The target is a TetR family transcriptional regulator from Microbacteriaceae.

Target sequence: MTSTTSTRDLILDAFESIVIDNGERTATLDAVAKQAGVSKGGLLYHFASKNELVDGEIQRLTKLAEEEVAELMAAPDGMVSRFMRLSIAEDTPLDRAFTIASRLAQSGRYPNVIVALEKVENTWLRMLTDALGDPVVARMVLLMSDGLYYRSALFPSGENVTPDTDELLGAVDQLIAARSHR

Starting nanobody binder, numbered sequentially along the chain: QVQLVESGGGLAKPGGSLRLSCVATGTLFPKTIMGWYRQAPGKDRELVAEIDSDGDPDYADSVKGRFTISRDDAKNAVYLQMSDLKSEDTAVYYCNIFSFDISGGHPSDEEYWGQGTRVTVSS

Modelled complex:
Amino acid sequence: MTSTTSTRDLILDAFESIVIDNGERTATLDAVAKQAGVSKGGLLYHFASKNELVDGEIQRLTKLAEEEVAELMAAPDGMVSRFMRLSIAEDTPLDRAFTIASRLAQSGRYPNVIVALEKVENTWLRMLTDALGDPVVARMVLLMSDGLYYRSALFPSGENVTPDTDELLGAVDQLIAARSHR
Amino acid sequence: QVQLVESGGGLAKPGGSLRLSCVATGTLFPKTIMGWYRQAPGKDRELVAEIDSDGDPDYADSVKGRFTISRDDAKNAVYLQMSDLKSEDTAVYYCNIFSFDISGGHPSDEEYWGQGTRVTVSS
């Protein structure tokens, strides 16, 4: 089957590659157009400014995060179990979207990216709270997942600190039980 | 007919400063991307700085922290403040304005280049 990647997506892919490889400040409109293999007019038809490129990344992050929520809610091994197993960064489209959003947020130029990241985390927190029935434990699970994700991105090959997910889930269950007593 | 009028080039010493100016005569489409490119002897033309329709500037790595681009939409002008000049900044500098309108059903754009202004940095 032939590719279904739109020109808009090719431009965003080019923007992501430049930001990942060289940093946000190197992602000029000229550089993005060259990297995407489109004319400047072709780029500007889709994204009239750098802010619009950033908005496109926010839309991509939001869509991918929503798709992951849907997959988690349908997970046959349980939503919380699947959530913990997905806490390892593996260069998926969502992992790239988070990396790009983090780099854009760190630049200090795009406050709407920070808002988007907070919305994704709040959605996950709400989902976990509904599933676990204990908002304190839900926040602990979210923070643990953030830690695993961050460590996996920092130490992709040598420093494996991926714990046994079943052991972690068992500890979570015990904590919930202890909190609901007394 | 749109024409770009550049000024401000010349000779500078290392560590010195120059300010390039570019003014478009005529009517531009509602949105513009303005920029400065340069071409050193034996090299390809390269982007130095651009400033988009929202006024957000971006720079080549080689000039970050030393050059500042700005625009004045009332005058259809773009400026490049060059500070801490180095010998590798010696080049012919070209103003570029990409003018576009995507509000209609048929996108329109035009690209304009200045004639070039020489900047020489030598001791």

All structures and effects on binding are computed predictions, and none has been measured.

## Mutant 1

The binder receives p.Ile33Asn/p.Glu50Leu. In CDR1, Ile33 rests against target Leu29 and Leu44. In CDR2, Glu50 contacts target Thr28 and Leu29 and hydrogen-bonds to the backbone of Leu29 and Asp30. Against the parent sequence, predicted binding is much weaker. No reliable pose emerges. Placing a polar group against leucines and removing a hydrogen-bond acceptor could each be responsible.

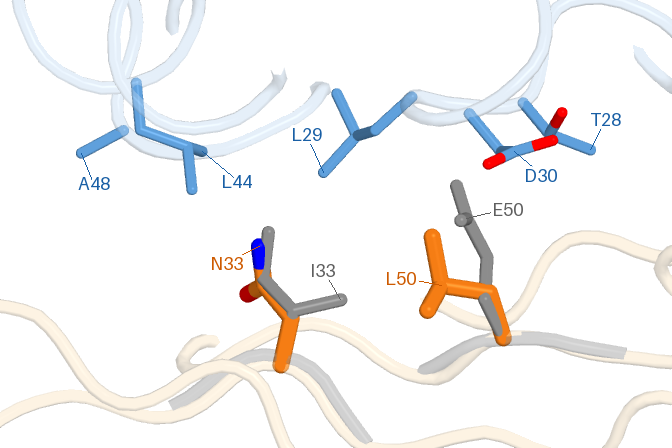
p.Ile33Asn/p.Glu50Leu overlaid on the parent pose near target Leu29, Asp30 and Leu44, with old side chains gray, new ones orange and target residues blue. Throughout, dashed lines are the polar contacts of just the one model drawn; a bond that most other predictions lack is treated as absent in the text.

## Mutant 2

p.Asp58Tyr replaces a CDR2 residue that forms salt bridges with target Lys50 and Arg109, touches Thr28 and lies near the like-charged Glu24. With this substitution, predicted binding suffers. The mutant cannot be placed with confidence, suggesting that the salt bridges outweigh any repulsion from Glu24.

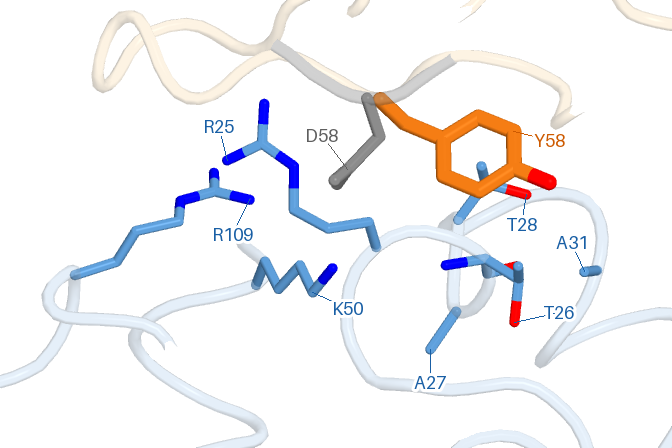
p.Asp58Tyr overlaid on the parent pose near target Thr28, Lys50 and Arg109.

## Mutant 3

p.Glu50Pro changes only the binder glutamate that bonds to the backbone of target Leu29 and Asp30. It leaves the nanobody a much weaker predicted binder, with no dependable pose. Proline cannot supply those side-chain hydrogen bonds and may also distort the binder's strand.

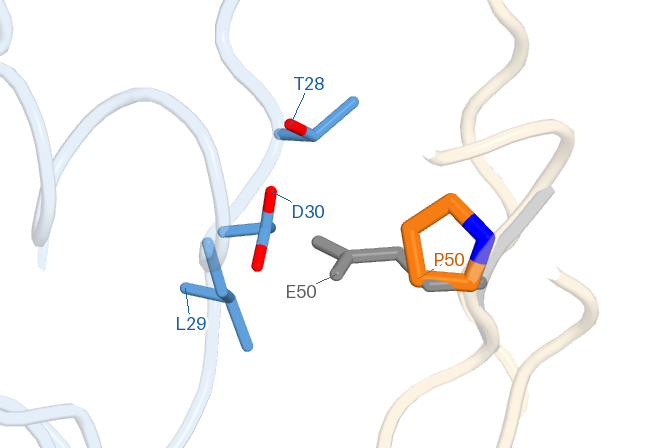
p.Glu50Pro overlaid on the parent pose near target Thr28, Leu29 and Asp30.

## Mutant 4

p.Asn96His alters a CDR3 residue that only grazes target Lys40. The mutant is a much weaker predicted hit than the parent sequence, and its placement is uncertain. So slight a contact does not explain the loss, although the larger ring may crowd neighboring binder residues.

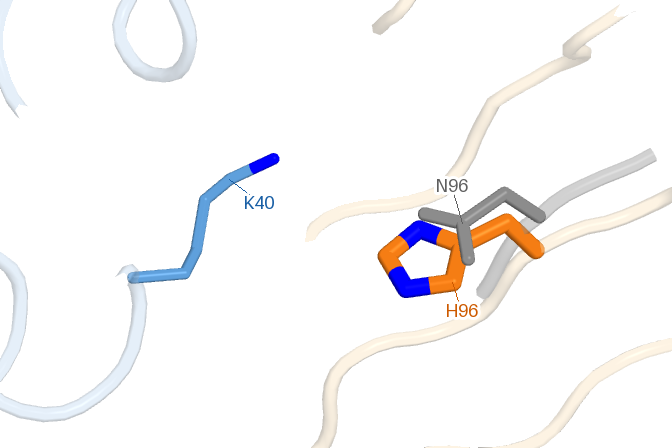
p.Asn96His beside target Lys40.

## Mutant 5

p.Pro57Asp replaces a CDR2 proline whose backbone hydrogen-bonds to target Arg109. Computationally, this mutant binds favorably compared with the parent sequence and takes its place. Asp57 forms salt bridges and backbone hydrogen bonds with both target Arg25 and Arg109. Binder Asp58 and Tyr59 also engage Arg25, while Ser53 loses its bond to target Ala48. An acid plausibly suits this pair of arginines.

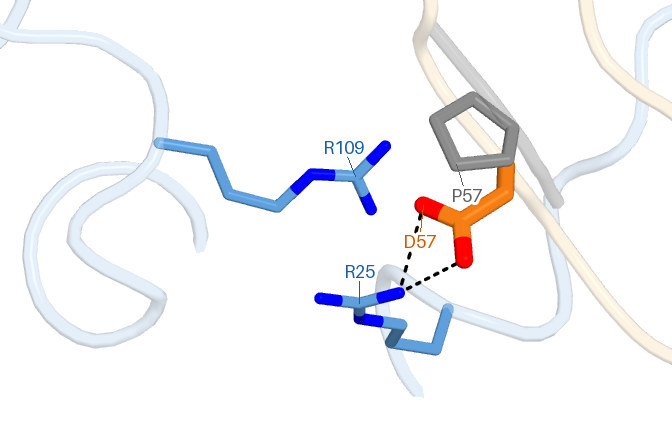
p.Pro57Asp with target Arg25 and Arg109.

## Mutant 6

p.Ile33Val shortens the CDR1 side chain lying against target Leu29 and Leu44. Relative to the parent sequence, predicted binding is stronger, and the substitution is carried forward. Val33 retains both contacts, and binder Asp52 regains contact with target Ser49. The smaller hydrophobic group may let the surfaces settle together more easily.

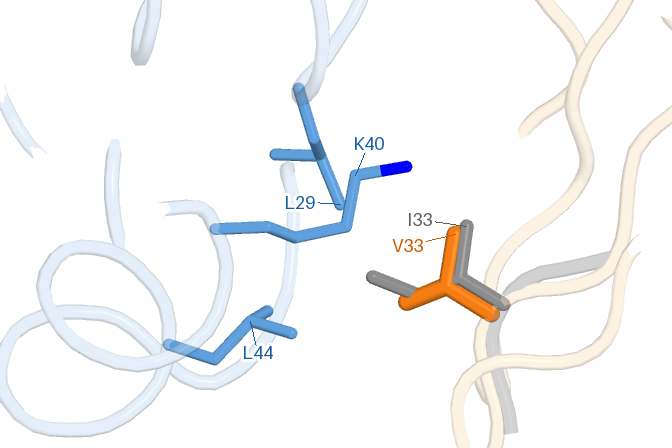
p.Ile33Val with target Leu29, Lys40 and Leu44.

## Mutant 7

p.Asp54Glu lengthens a CDR2 acid that hydrogen-bonds to target Ser49 and Asn51. Predicted binding is essentially unaffected, so Asp54 stays. The glutamate preserves both bonds and packs against the same residues, suggesting that this site accommodates either length.

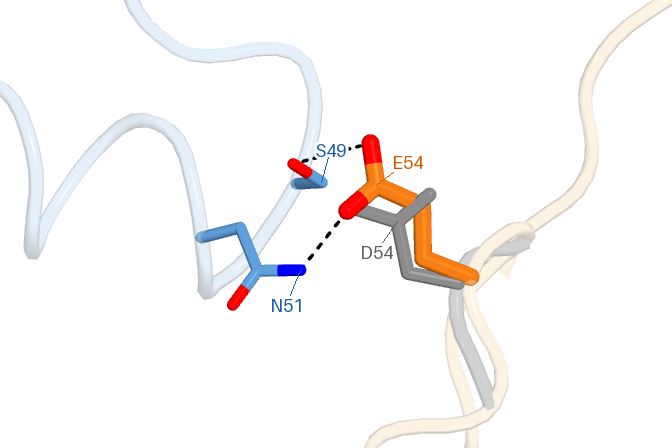
p.Asp54Glu with target Ser49 and Asn51.

## Mutant 8

p.Glu50Asp shortens the binder acid that reaches the backbone of target Leu29 and Asp30. This leaves a much weaker predicted binder. Asp50 loses those hydrogen bonds and sits near the negative charge of target Asp30, while binder Asp57 and Asp58 release target Arg25. The position apparently needs glutamate's reach as well as its carboxylate.

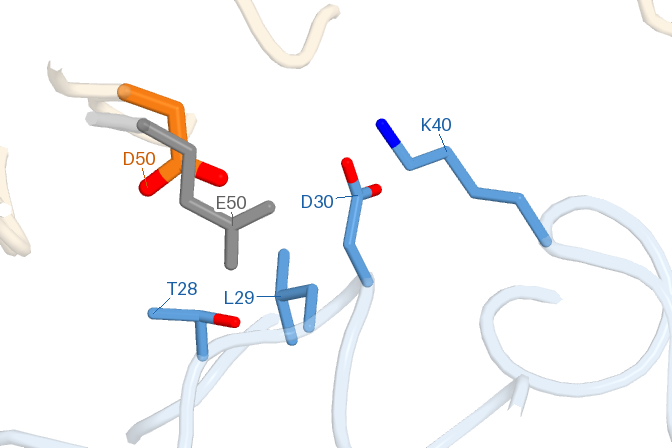
p.Glu50Asp with target Thr28, Leu29, Asp30 and Lys40.

## Mutant 9

p.Tyr59Leu changes a CDR2 residue joined to target Arg25 by a hydrogen bond between backbones. The mutant is a weaker predicted hit than the parent sequence. Leu59 hardly reaches Arg25, and binder Asp57 loses its salt bridge to target Arg109. The tyrosine side chain may hold this stretch of backbone in position.

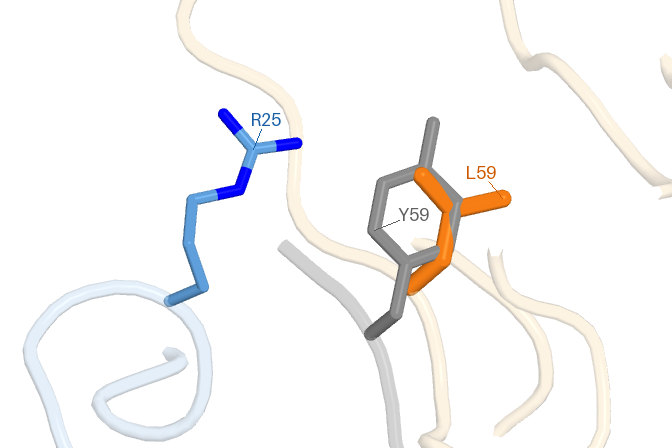
p.Tyr59Leu beside target Arg25.

## Mutant 10

p.Phe98Leu removes a CDR3 ring that lies across target Lys40, Gly41 and Leu44. Computationally, the mutant binds unfavorably compared with the parent sequence. Leu98 no longer contacts Gly41, although binder Glu50 gains a salt bridge to target Lys40. A flat ring probably covers the helix surface at the glycine better.

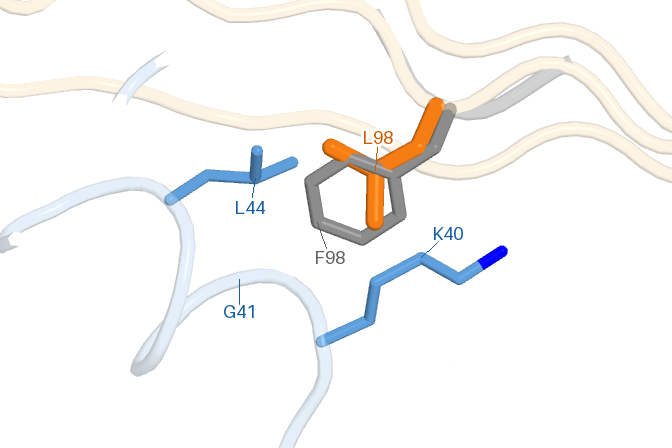
p.Phe98Leu with target Lys40, Gly41 and Leu44.

## Mutant 11

p.Asp58Gln/p.Phe98Asp neutralizes the binder acid paired with target Lys50 and Arg109 and puts a charge in place of the ring on target Lys40, Gly41 and Leu44. Against the parent sequence, predicted binding is much weaker. No credible pose results. Either lost salt bridges or lost hydrophobic packing could contribute, and their effects cannot be separated.

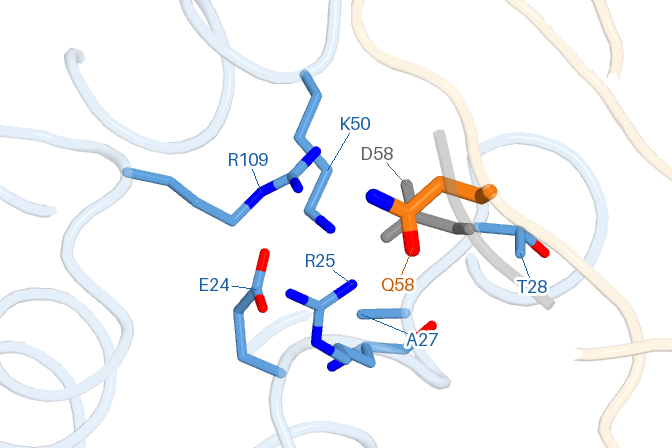
The p.Asp58Gln substitution with target Glu24, Arg25, Lys50 and Arg109.

## Mutant 12

p.Asp57Pro restores the binder's original proline in place of the acid bridging target Arg25 and Arg109. Predicted binding is about unchanged, and Asp57 is retained. Pro57 keeps only the backbone bond to Arg109, but binder Ser53 and Asp56 recover hydrogen bonds to target Ala48 and Asn51. These may compensate, so the advantage of Asp57 seems to depend on context, which now includes Val33.

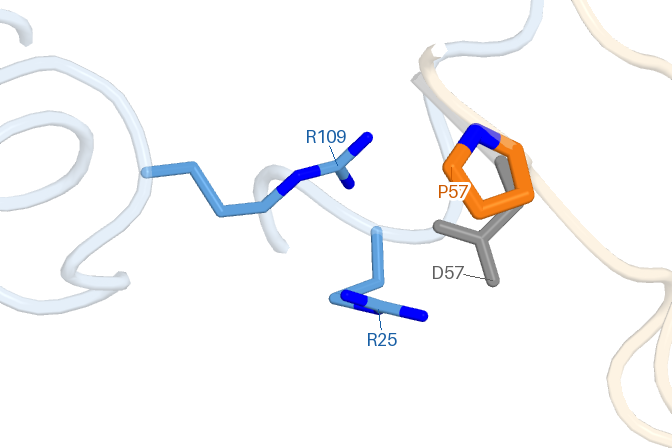
p.Asp57Pro with target Arg25 and Arg109.

## Mutant 13

p.Asp52Asn removes the charge from a CDR2 residue that touches target Ser49 and hydrogen-bonds to the backbone of Lys50. It leaves a much weaker predicted binder that lacks a trustworthy pose. Target Lys50 begins a helix, where exposed backbone amides probably favor a carboxylate over a neutral group of similar shape.

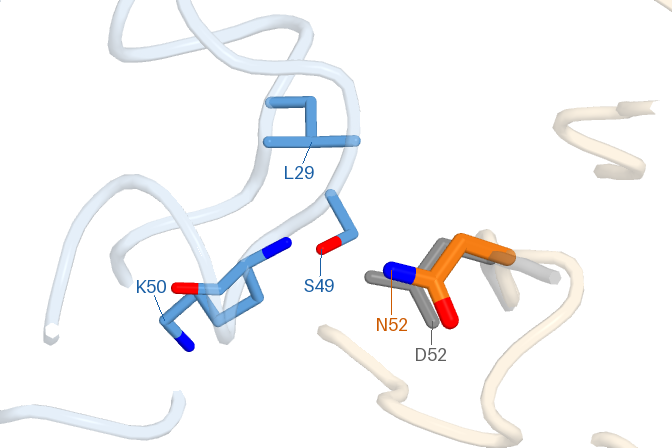
p.Asp52Asn overlaid on the parent pose near target Ser49 and Lys50.

## Mutant 14

p.Ile102Leu alters a CDR3 residue that now only brushes target Leu44, Tyr45 and Ala48. The mutant is a comparable predicted hit to the parent sequence and is not adopted. Leu102 packs against Tyr45, but this peripheral contact appears to add little.

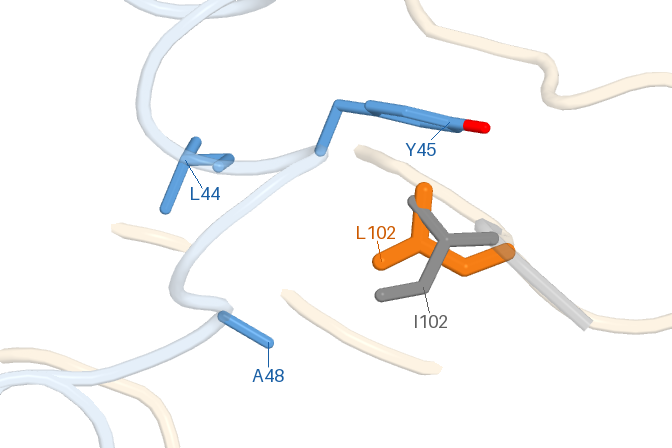
p.Ile102Leu with target Leu44, Tyr45 and Ala48.

## Mutant 15

p.Asp56Trp replaces a CDR2 acid that touches target Lys50 and forms a salt bridge with Arg109. Computationally, the mutant binds comparably to the parent sequence, which is kept. Trp56 lies against target Lys50, Arg109 and Tyr110, while binder Asp54 and Asp57 lose hydrogen bonds to target Asn51 and Arg25, respectively. Aromatic packing may offset the lost polar interactions.

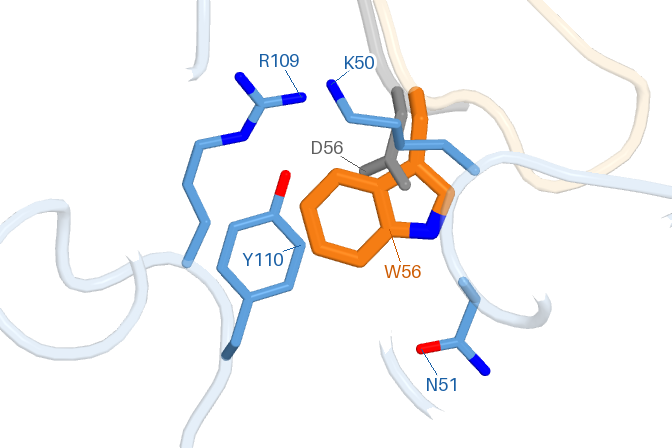
p.Asp56Trp with target Lys50, Asn51, Arg109 and Tyr110.

## Mutant 16

p.Val33Ile/p.Phe98Trp enlarges two binder residues that share target Leu44, the first also touching Leu29 and the second Lys40 and Gly41. Relative to the parent sequence, predicted binding is much weaker. Both retain their partners, but binder Asp57 and Asp58 disengage from target Arg25. The added bulk may shift the binder. Isoleucine was already less favorable than valine, whereas the contribution of tryptophan is not isolated.

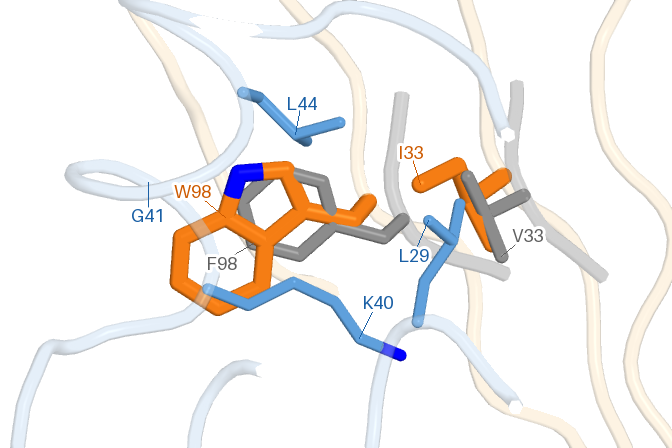
p.Val33Ile/p.Phe98Trp with target Leu29, Lys40, Gly41 and Leu44.

## Mutant 17

p.Phe100Tyr/p.Pro107Leu changes two CDR3 residues: Phe100 rests on target Leu44 and Ala48, and Pro107 on target Tyr45. With this pair, predicted binding improves, and the mutant becomes the parent sequence. Tyr100 keeps the Leu44 contact and hydrogen-bonds to the Ala48 backbone, while Leu107 contacts target Gly41 instead of Tyr45. The added hydroxyl, the new packing or both may account for the gain.

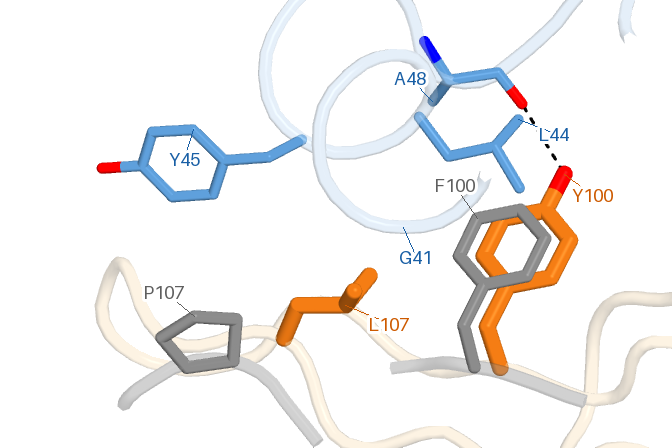
p.Phe100Tyr/p.Pro107Leu with target Gly41, Leu44, Tyr45 and Ala48.

## Mutant 18

p.Asp56Tyr/p.Phe98Leu replaces the binder acid contacting target Lys50 and Arg109 and the ring covering target Lys40, Gly41 and Leu44. The pair leaves an about equally good predicted binder and is not retained. Tyr56 packs against target Lys50, Asn51, Arg109 and Tyr110, binder Asp54 loses both hydrogen bonds, and Leu98 again misses target Gly41. Because p.Phe98Leu alone was unfavorable, Tyr56 or the remodeled CDR3 may be compensating.

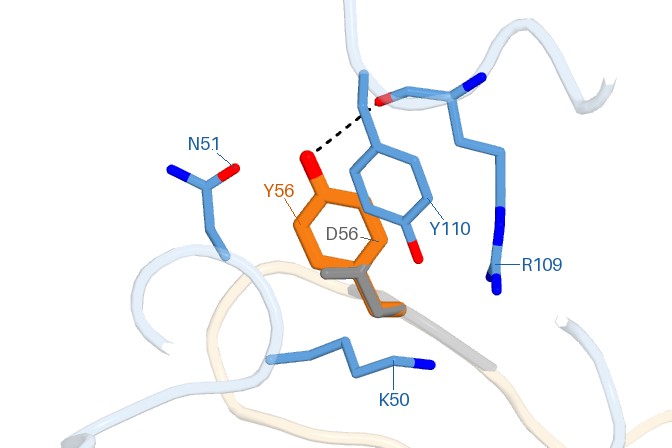
The p.Asp56Tyr substitution with target Lys50, Asn51, Arg109 and Tyr110.

## Resulting design

The best design is mutant 17, which carries p.Ile33Val/p.Pro57Asp/p.Phe100Tyr/p.Pro107Leu. It is predicted to bind far better than the starting nanobody, with moderate confidence in the modeled interface.

Final sequence: QVQLVESGGGLAKPGGSLRLSCVATGTLFPKTVMGWYRQAPGKDRELVAEIDSDGDDDYADSVKGRFTISRDDAKNAVYLQMSDLKSEDTAVYYCNIFSYDISGGHLSDEEYWGQGTRVTVSS

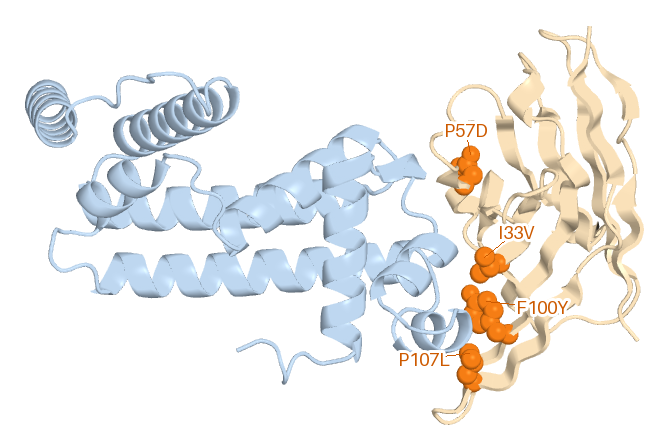
The final complex, with the target pale blue, the binder pale orange and side chains that differ from the start as orange spheres.

## What the predictions favor

The predictions favor an acidic CDR2. Binder Glu50 and Asp52 bond to the target backbone at Leu29/Asp30 and Lys50, respectively, and Asp58 pairs with target Lys50 and Arg109. Binder Tyr59 appears to support the contact with target Arg25, as does Asp57, whose benefit depends on context. Binder position 54 accepts either acid, position 56 an acid or an aromatic ring, and position 102 isoleucine or leucine.

On the hydrophobic surface around target Leu29, Gly41 and Leu44, the predictions favor a small valine at binder position 33, generally phenylalanine at 98, and Tyr100 together with Leu107. They argue against shortening or replacing binder Glu50, neutralizing Asp52 or Asp58, introducing histidine at 96 or leucine at 59, and enlarging positions 33 and 98 together.